The target is the sulfurtransferase TusE.

Target sequence: MLIFEGKEIETDTEGYLKESSQWSEPLAVVIAENEGISLSPEHWEVVRFVRDFYLEFNTSPAIRMLVKAMANKFGEEKGNSRYLYRLFPKGPAKQATKIAGLPKPVKCI

Starting minibinder: DDDDDVIINVYDDKESGNADLEGMIPREGIREFARMIKAIPNAKKAEVETKNGEYDIDVRNLTAEEIAEEILKLLQ

Structure prediction before any mutation:
């Protein structure tokens, strides 16, 4: 559970939204702050990319797919592990998905 | 943005697209992170990316100190 604009927003114990329909860009800022991240334009580029990926494939990308997909769209300068981990030090796929208000990735196949 | 920061992804013996523990770790944090690796039940492999390349470490029969020393050697 987190507090946004004086209201309780339901999350699981890891901080993923329980209702993705409650997501907004201002809410994403609060989620990111709870992750220790101040969202820059470069962060937003990745967060929005992950949301677009989810719309197309109905799943959040794992790290290897995220790296490859970012490289295909934005080039290798932005599609590499060191770039993404600099932005999301605790795990780009997991953190970007959480900030994007998307469901927690399923661990099994 | 330190050249000595390492990316570590830790997996158990399951085939999964997501690490059980992961992060970008500064050199001075490697020993603490290695202790976290050994706290994971059934941890098998640490995939380590350094400035020098990408490496796999089998962690099953290593202590936390041995894991930390292996990672620090990869930074040399």
């Amino acid at each position: 559970m987190l507090i946004f604009e004086g209201k309780e927003i339901e999350t699981d114990t890891e901080g993923y939204l329980k209702e993705s329909s409650q997501w907004s860009e201002p809410l994403a800022v609060v989620i990111a702050e709870n992750e220790g991240i101040s969202l820059s334009p470069e962060h937003w580029e990745v967060v929005r990319f992950v949301r677009d990926f989810y719309l197309e494939f109905n799943t959040s990308p794992a790290i290897r797919m995220l790296v490859k997909a970012m490289a295909n769209k934005f080039g290798e300068e932005k599609g590499n592990s060191r770039y993404l981990y600099r932005l999301f030090p605790k795990g780009p796929a997991k953190q970007a998905t959480k900030i994007a208000g998307l469901p927690k990735p399923v661990k099994c196949i | 943005d330190d050249d000595d920061d390492v990316i570590i992804n830790v997996y158990d013996d399951k085939e999964s697209g997501n690490a059980d523990l992961e992060g970008m770790i500064p050199r001075e944090g490697i020993r603490e992170f290695a202790r976290m690796i050994k706290a994971i039940p059934n941890a098998k492999k640490a995939e380590v990316e350094t400035k020098n390349g990408e490496y796999d470490i089998d962690v099953r029969n290593l202590t936390a100190e041995e894991i930390a020393e292996e990672i620090l050697k990869l930074l040399q």

All structures and outcomes here are computer predictions, and none has been measured.

## Step 1: Asn9 and Asp20

What happens with phenylalanine in place of Asn9 and leucine in place of Asp20, on the binder's first and second strands?

Prediction: Computed binding goes down. In the starting design, Asn9 hydrogen bonds to the target's Tyr85 and Asp20 forms a salt bridge with its Lys107. Neither new side chain can do the same, and the model cannot place the variant reliably. The blame could lie with either mutation.

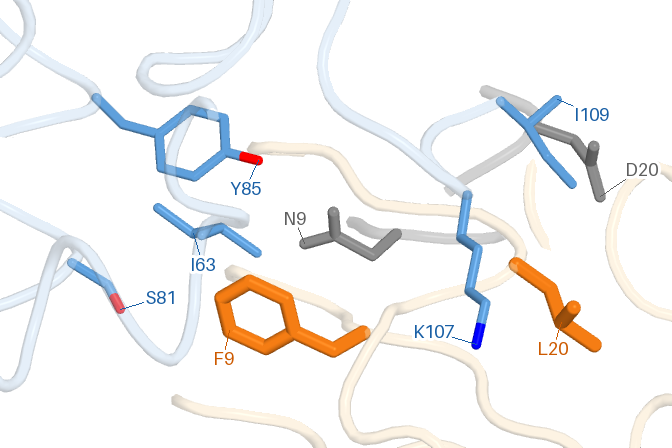
Phe9 and Leu20 near the target's Tyr85 and Lys107, with old side chains in gray, new ones in orange and target residues in blue. Throughout, dashed lines are the polar contacts of just the one model drawn; some don't hold up in repeat predictions, and the text doesn't count them.

## Step 2: Asn9 and Asp20

How about isoleucine in place of Asn9 and threonine in place of Asp20?

Prediction: The modelled interaction gets stronger. Ile9 trades the hydrogen bond for packing against the target's Tyr85, while Thr20 gives up the Lys107 salt bridge and only grazes Lys94. The binder's Asp1 also loses hold of the target's Arg86. A nonpolar side chain against an aromatic ring could explain the gain, though the mutations are not separated here. Both enter the parent, the design that further mutations build on.

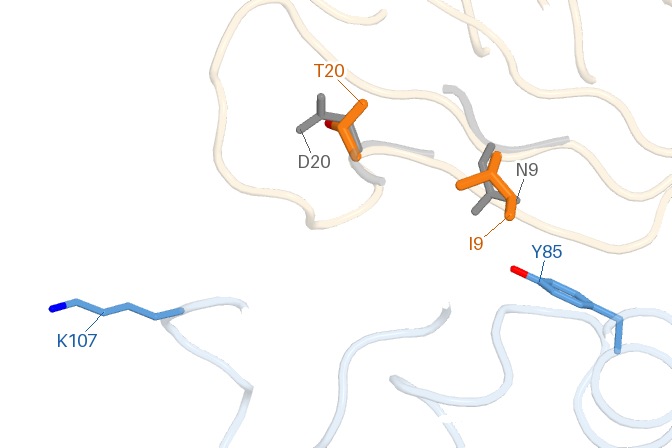
Ile9 and Thr20 with the target's Tyr85 and Lys107.

## Step 3: Asp5

What does tryptophan in place of Asp5, in the binder's opening loop, do?

Prediction: The predicted effect is negative. Asp5 makes a backbone hydrogen bond to the target's Arg82, whereas Trp5 merely brushes that residue. The bulky ring may shift the loop, and it removes a negative charge near the target's arginines. Asp5 stays.

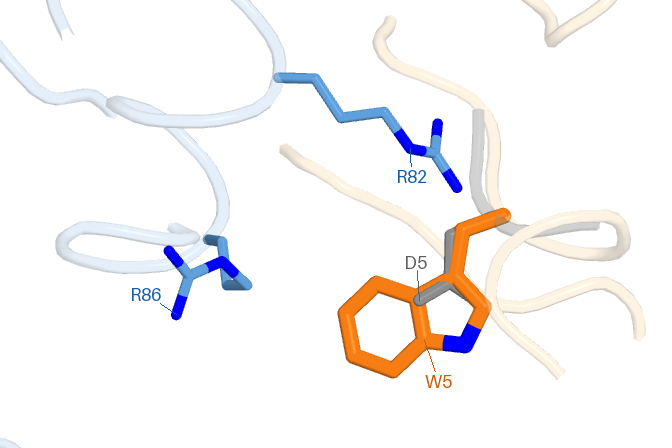
Trp5 with the target's Arg82 and Arg86.

## Step 4: Glu49 and Thr50

On the binder's third strand, what comes of serine in place of Glu49 and aspartate in place of Thr50?

Prediction: The variant is less likely to bind, by the model. Both positions make only glancing contact with the target's Arg82 before and after, and position 49 loses a faint touch on Ser81. Such small differences do not explain the decline. The parent is unchanged.

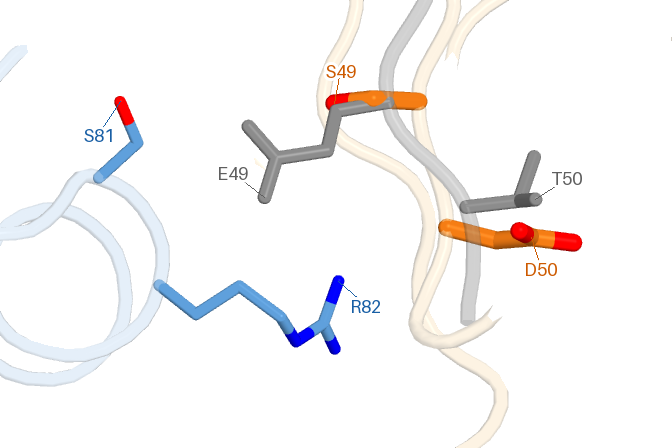
Ser49 and Asp50 with the target's Ser81 and Arg82.

## Step 5: Ile7

What about leucine in place of Ile7, on the binder's first strand?

Prediction: Computed binding falls sharply. Ile7 rests against Ser81, Arg82 and Tyr85 on a target helix, but with leucine no dependable binding arrangement emerges. The two residues are isomers, so shape is the likely issue: isoleucine branches closer to the backbone, which suits strands and may fit this surface better. Ile7 remains.

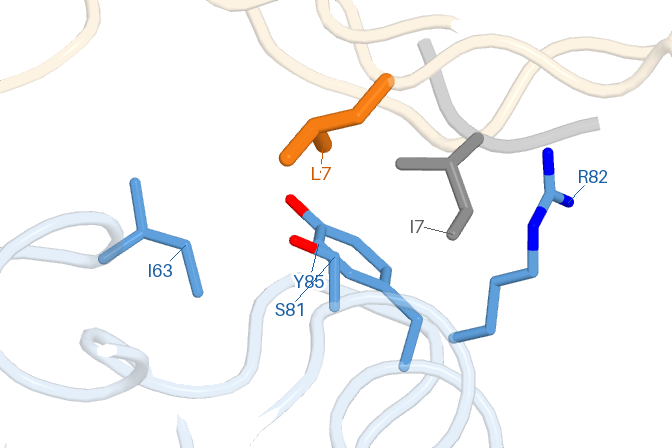
Leu7 with the target's Ile63, Ser81, Arg82 and Tyr85.

## Step 6: Met24 and Glu49

How does the binder fare with proline in place of Met24, on its second strand, and leucine in place of Glu49?

Prediction: The modelled interaction gets much weaker, and its geometry is uncertain. Met24 lies against the target's Arg82, Tyr85 and Arg86 and shares a backbone hydrogen bond with Pro89, while Glu49 hardly reaches the target. Proline lacks both methionine's length and a backbone NH, making it the likelier cause, though Leu49 may contribute. Neither is kept.

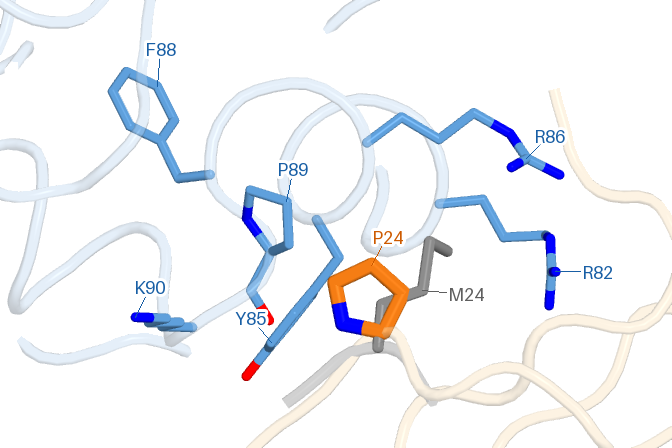
Pro24, laid onto the parent's pose, with the target's Arg82, Tyr85, Arg86 and Pro89.

## Step 7: Glu22

What follows from aspartate in place of Glu22, on the binder's second strand?

Prediction: Computed binding goes up. Like glutamate, Asp22 hydrogen bonds to the target's Tyr85 and pairs with Lys94, but it packs against Tyr85 instead of Gly91. Elsewhere, the binder's Thr20 gains a backbone hydrogen bond to Lys94, and its Glu49 a salt bridge to the target's Arg64. The shorter acid may let the surfaces sit more snugly. Asp22 joins the parent.

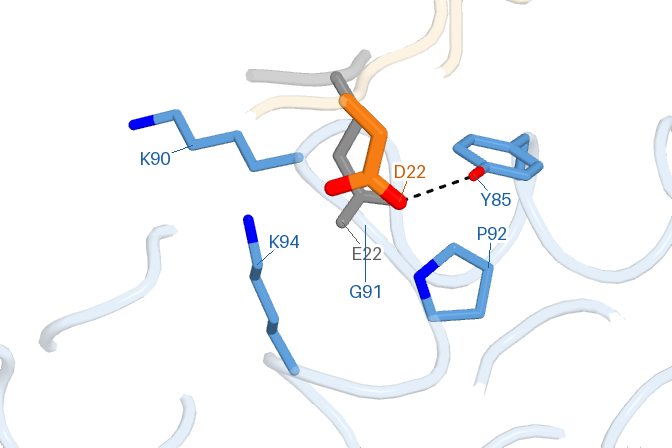
Asp22 with the target's Tyr85, Gly91 and Lys94.

## Step 8: Glu47

What is the effect of lysine in place of Glu47, on the binder's third strand?

Prediction: It is strongly negative in the model. Glu47 forms a salt bridge with the target's Arg64, whereas Lys47, probably repelled, finds no lasting partner. The binder's Asp2 loses its salt bridge to the target's Arg86, and its Ala19 and Thr20 lose their backbone bonds to Lys94. New packing of the binder's Asn18 on the target's Pro105 does not compensate, and Glu47 stays.

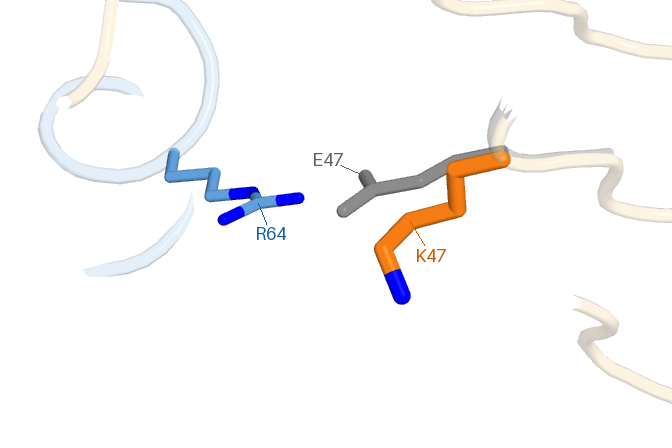
Lys47 with the target's Arg64.

## Step 9: Asp2

What happens with proline in place of Asp2, in the binder's opening loop?

Prediction: The binder becomes more likely to bind, by the model. Asp2 has a backbone hydrogen bond to the target's Arg82 and a salt bridge to Arg86, while Pro2 only skims Arg82. The contacts therefore do not account for the gain, although proline might stiffen a floppy end. Pro2 is carried forward.

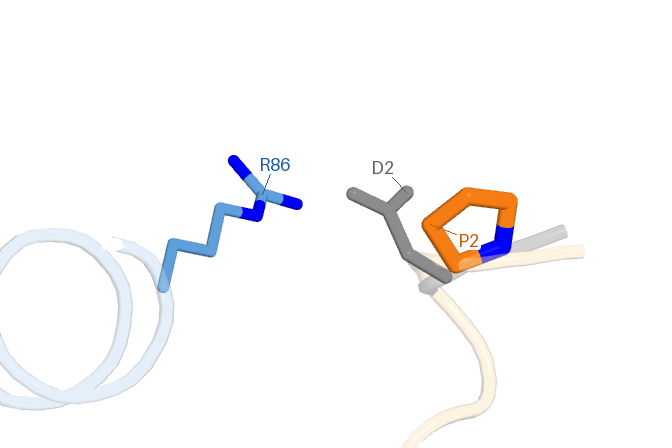
Pro2 with the target's Arg86.

## Step 10: Gly23

How about tyrosine in place of Gly23, on the binder's second strand?

Prediction: Computed binding drops steeply. Gly23 lightly touches the target's Tyr85, Pro89 and Lys90, and Tyr23 packs against Lys90. The binder's Pro2 even gains backbone hydrogen bonds to the target's Arg82 and Arg86, and its Asp5 a salt bridge to Arg86. These additions leave the loss unexplained, but a large ring may disturb the fit of neighbouring Asp22 and Met24. Gly23 is retained.

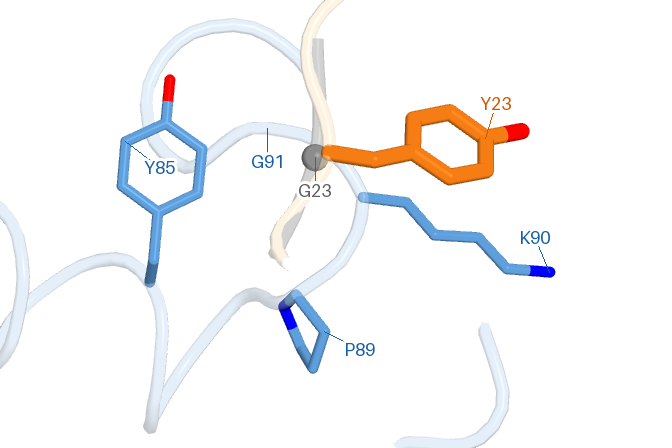
Tyr23 with the target's Tyr85, Pro89, Lys90 and Gly91.

## Step 11: Asn18 and Gly23

What if the binder has glutamate in place of Asn18, in a loop, along with tyrosine in place of Gly23?

Prediction: The modelled interaction is far weaker than the parent's. Asn18 sits against the target's Pro105, while Glu18 only grazes Pro105 and Val106. Tyr23 again meets Lys90, and the binder's Thr20 loses its bond to the target's Lys94. Tyrosine alone is enough for a large drop, so glutamate's own effect is unclear. Both are dropped.

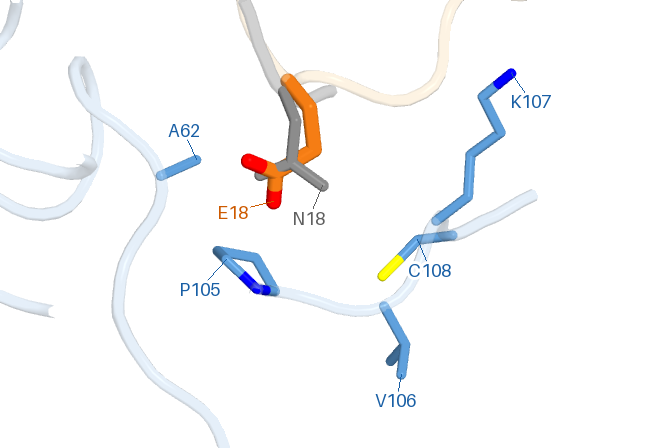
Glu18 with the target's Pro105, Val106 and Lys107.

## Step 12: Met24

What does valine in place of the binder's Met24 do?

Prediction: The predicted effect is large and negative. Val24 keeps the backbone bond to the target's Pro89 and still packs on Tyr85, but no longer on Arg82 or Arg86. The backbone bonds from the binder's Ala19 and Thr20 to the target's Lys94 also vanish. Methionine's length seems necessary to cover the arginines' nonpolar stems, and it stays.

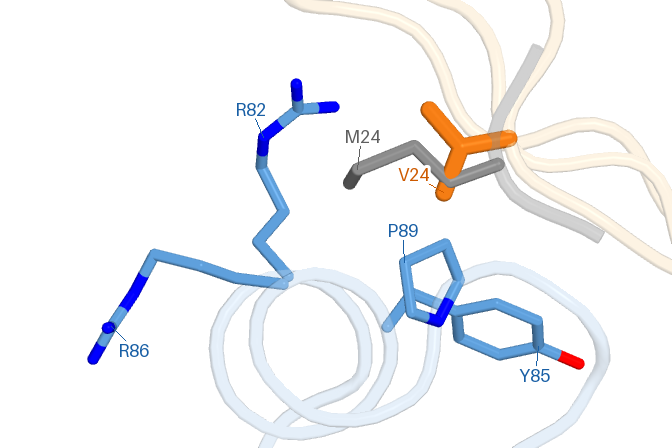
Val24 with the target's Arg82, Tyr85, Arg86 and Pro89.

## Step 13: Asp3

What comes of glutamine in place of Asp3, in the binder's opening loop?

Prediction: Computed binding is about level. Asp3's salt bridge to the target's Arg86 gives way to a faint contact with Arg82. A charge pair on a flexible, probably exposed end may be worth little. The parent keeps Asp3.

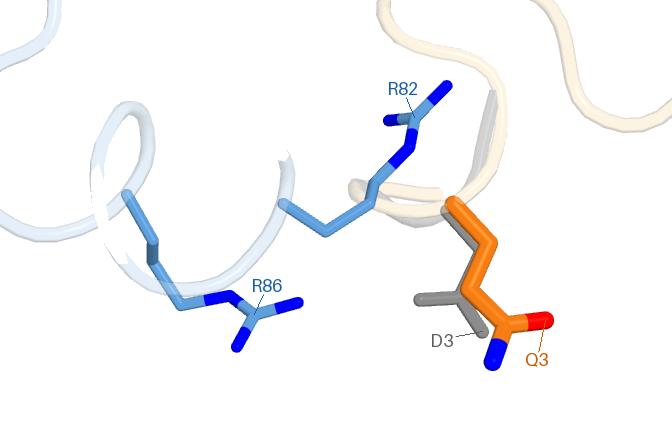
Gln3 with the target's Arg82 and Arg86.

## Step 14: Glu47

How does the binder fare with aspartate in place of Glu47?

Prediction: The modelled interaction weakens. Both acids form a salt bridge with the target's Arg64, so no lost contact explains the result. The shorter side chain may reach its partner at a poorer angle. Glu47 remains.

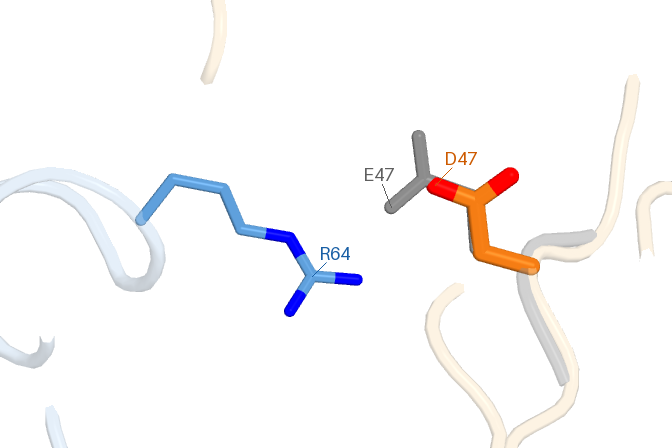
Asp47 with the target's Arg64.

## Step 15: Asp3

What about leucine in place of the binder's Asp3?

Prediction: The model sees essentially no change. Leu3 gives up the salt bridge to the target's Arg86 and just brushes Arg82, and the binder's Glu49 loses its salt bridge to the target's Arg64. Neither pairing appears essential. With nothing gained, Asp3 stays.

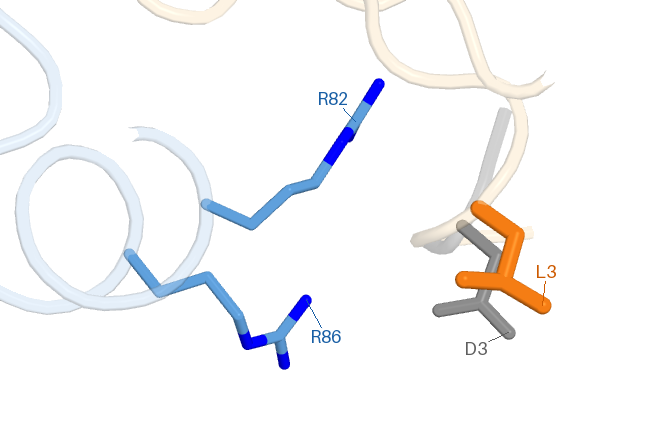
Leu3 with the target's Arg82 and Arg86.

## Step 16: Ile9

What follows from glutamine in place of the binder's Ile9?

Prediction: The variant is much less likely to bind, by the model. Ile9 by now packs against both Ile63 and Tyr85 of the target. Gln9 offers a hydrogen bond to Tyr85 instead, and the binder's Glu49 loses its links to the target's Arg64 and Ser81. This patch appears to reward compact nonpolar packing over hydrogen bonding, consistent with step 2. Ile9 is kept.

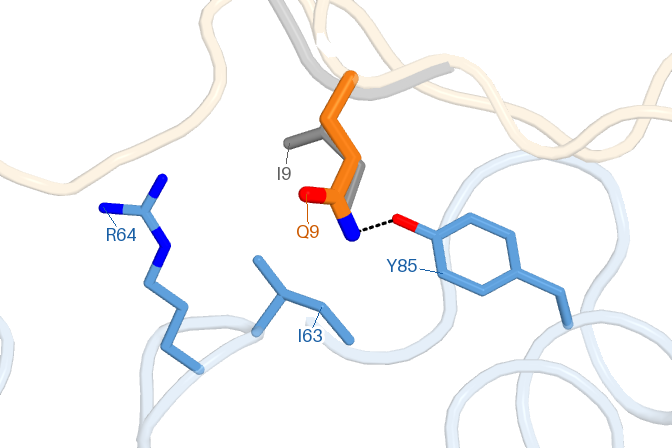
Gln9 with the target's Ile63, Arg64 and Tyr85.

## Step 17: Ser16 and Gly23

What happens with aspartate in place of Ser16, in a binder loop, together with tyrosine in place of Gly23?

Prediction: Computed binding declines. Ser16 shares a backbone hydrogen bond with the target's Cys108, whereas Asp16 leans on Lys107. Tyr23 packs on Lys90 as before, and the binder's Thr20 loses its bond to the target's Lys94. The drop is milder than with tyrosine alone, hinting that an acid near Lys107 helps, but Asp16 is not tested by itself. Neither is adopted.

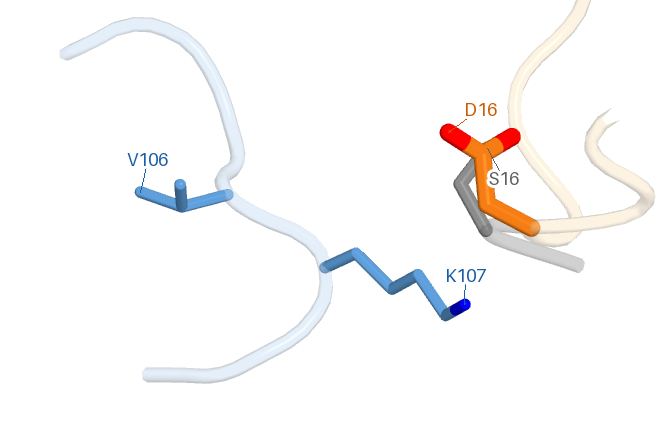
Asp16 with the target's Val106 and Lys107.

## Step 18: Asp22

What is the effect of asparagine in place of the binder's Asp22?

Prediction: The modelled interaction gets far weaker, with no trustworthy placement on the target. Asp22 packs against and hydrogen bonds to the target's Tyr85 while pairing with Lys94. Asparagine is nearly the same shape but neutral, which points to the charge as the key property. Asp22 stays.

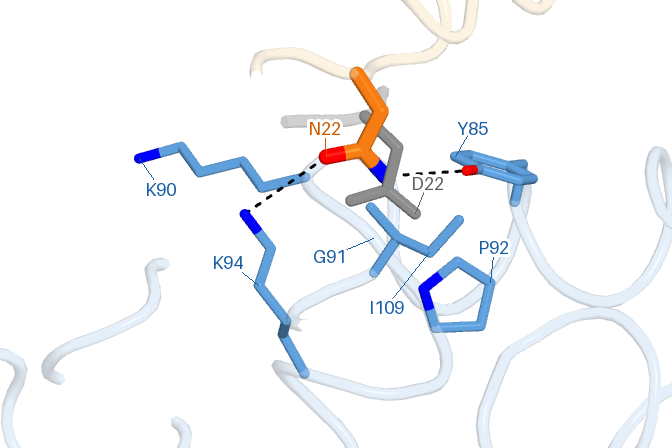
Asn22 with the target's Tyr85, Gly91 and Lys94.

## The resulting design

The best design is the parent from step 9, carrying Pro2, Ile9, Thr20 and Asp22. Its predicted binding is far better than the starting design's, and the model is confident of its interface.

Final sequence: DPDDDVIIIVYDDKESGNATLDGMIPREGIREFARMIKAIPNAKKAEVETKNGEYDIDVRNLTAEEIAEEILKLLQ

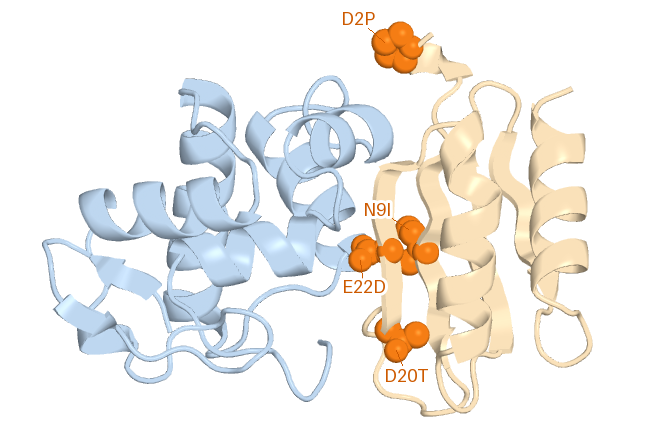
The whole final complex, with the target in pale blue, the binder in pale orange and side chains that differ from the start as orange spheres.

## What TusE wants from a binder

The predictions favor close nonpolar packing around the target's Tyr85. On the binder, that means isoleucine at position 7 against the Ser81 to Tyr85 stretch, isoleucine at 9 against Ile63 and Tyr85, and a long methionine at 24 across Arg82, Tyr85 and Arg86.

They also favor acids of the right length facing the target's positive charges: aspartate at binder position 22 for Lys94 and Tyr85, and glutamate at 47 for Arg64. Backbone hydrogen bonds from binder positions 19 and 20 to the target's Lys94, and from 24 to Pro89, support this arrangement. The opening loop is more mixed, preferring proline to aspartate at 2 and aspartate to tryptophan at 5, while position 3 accepts acidic, polar and nonpolar residues.

The model argues against leucine at binder position 7, glutamine at 9, a neutral residue at 22, a bulky ring where Gly23 sits, a short side chain at 24 and a positive charge at 47.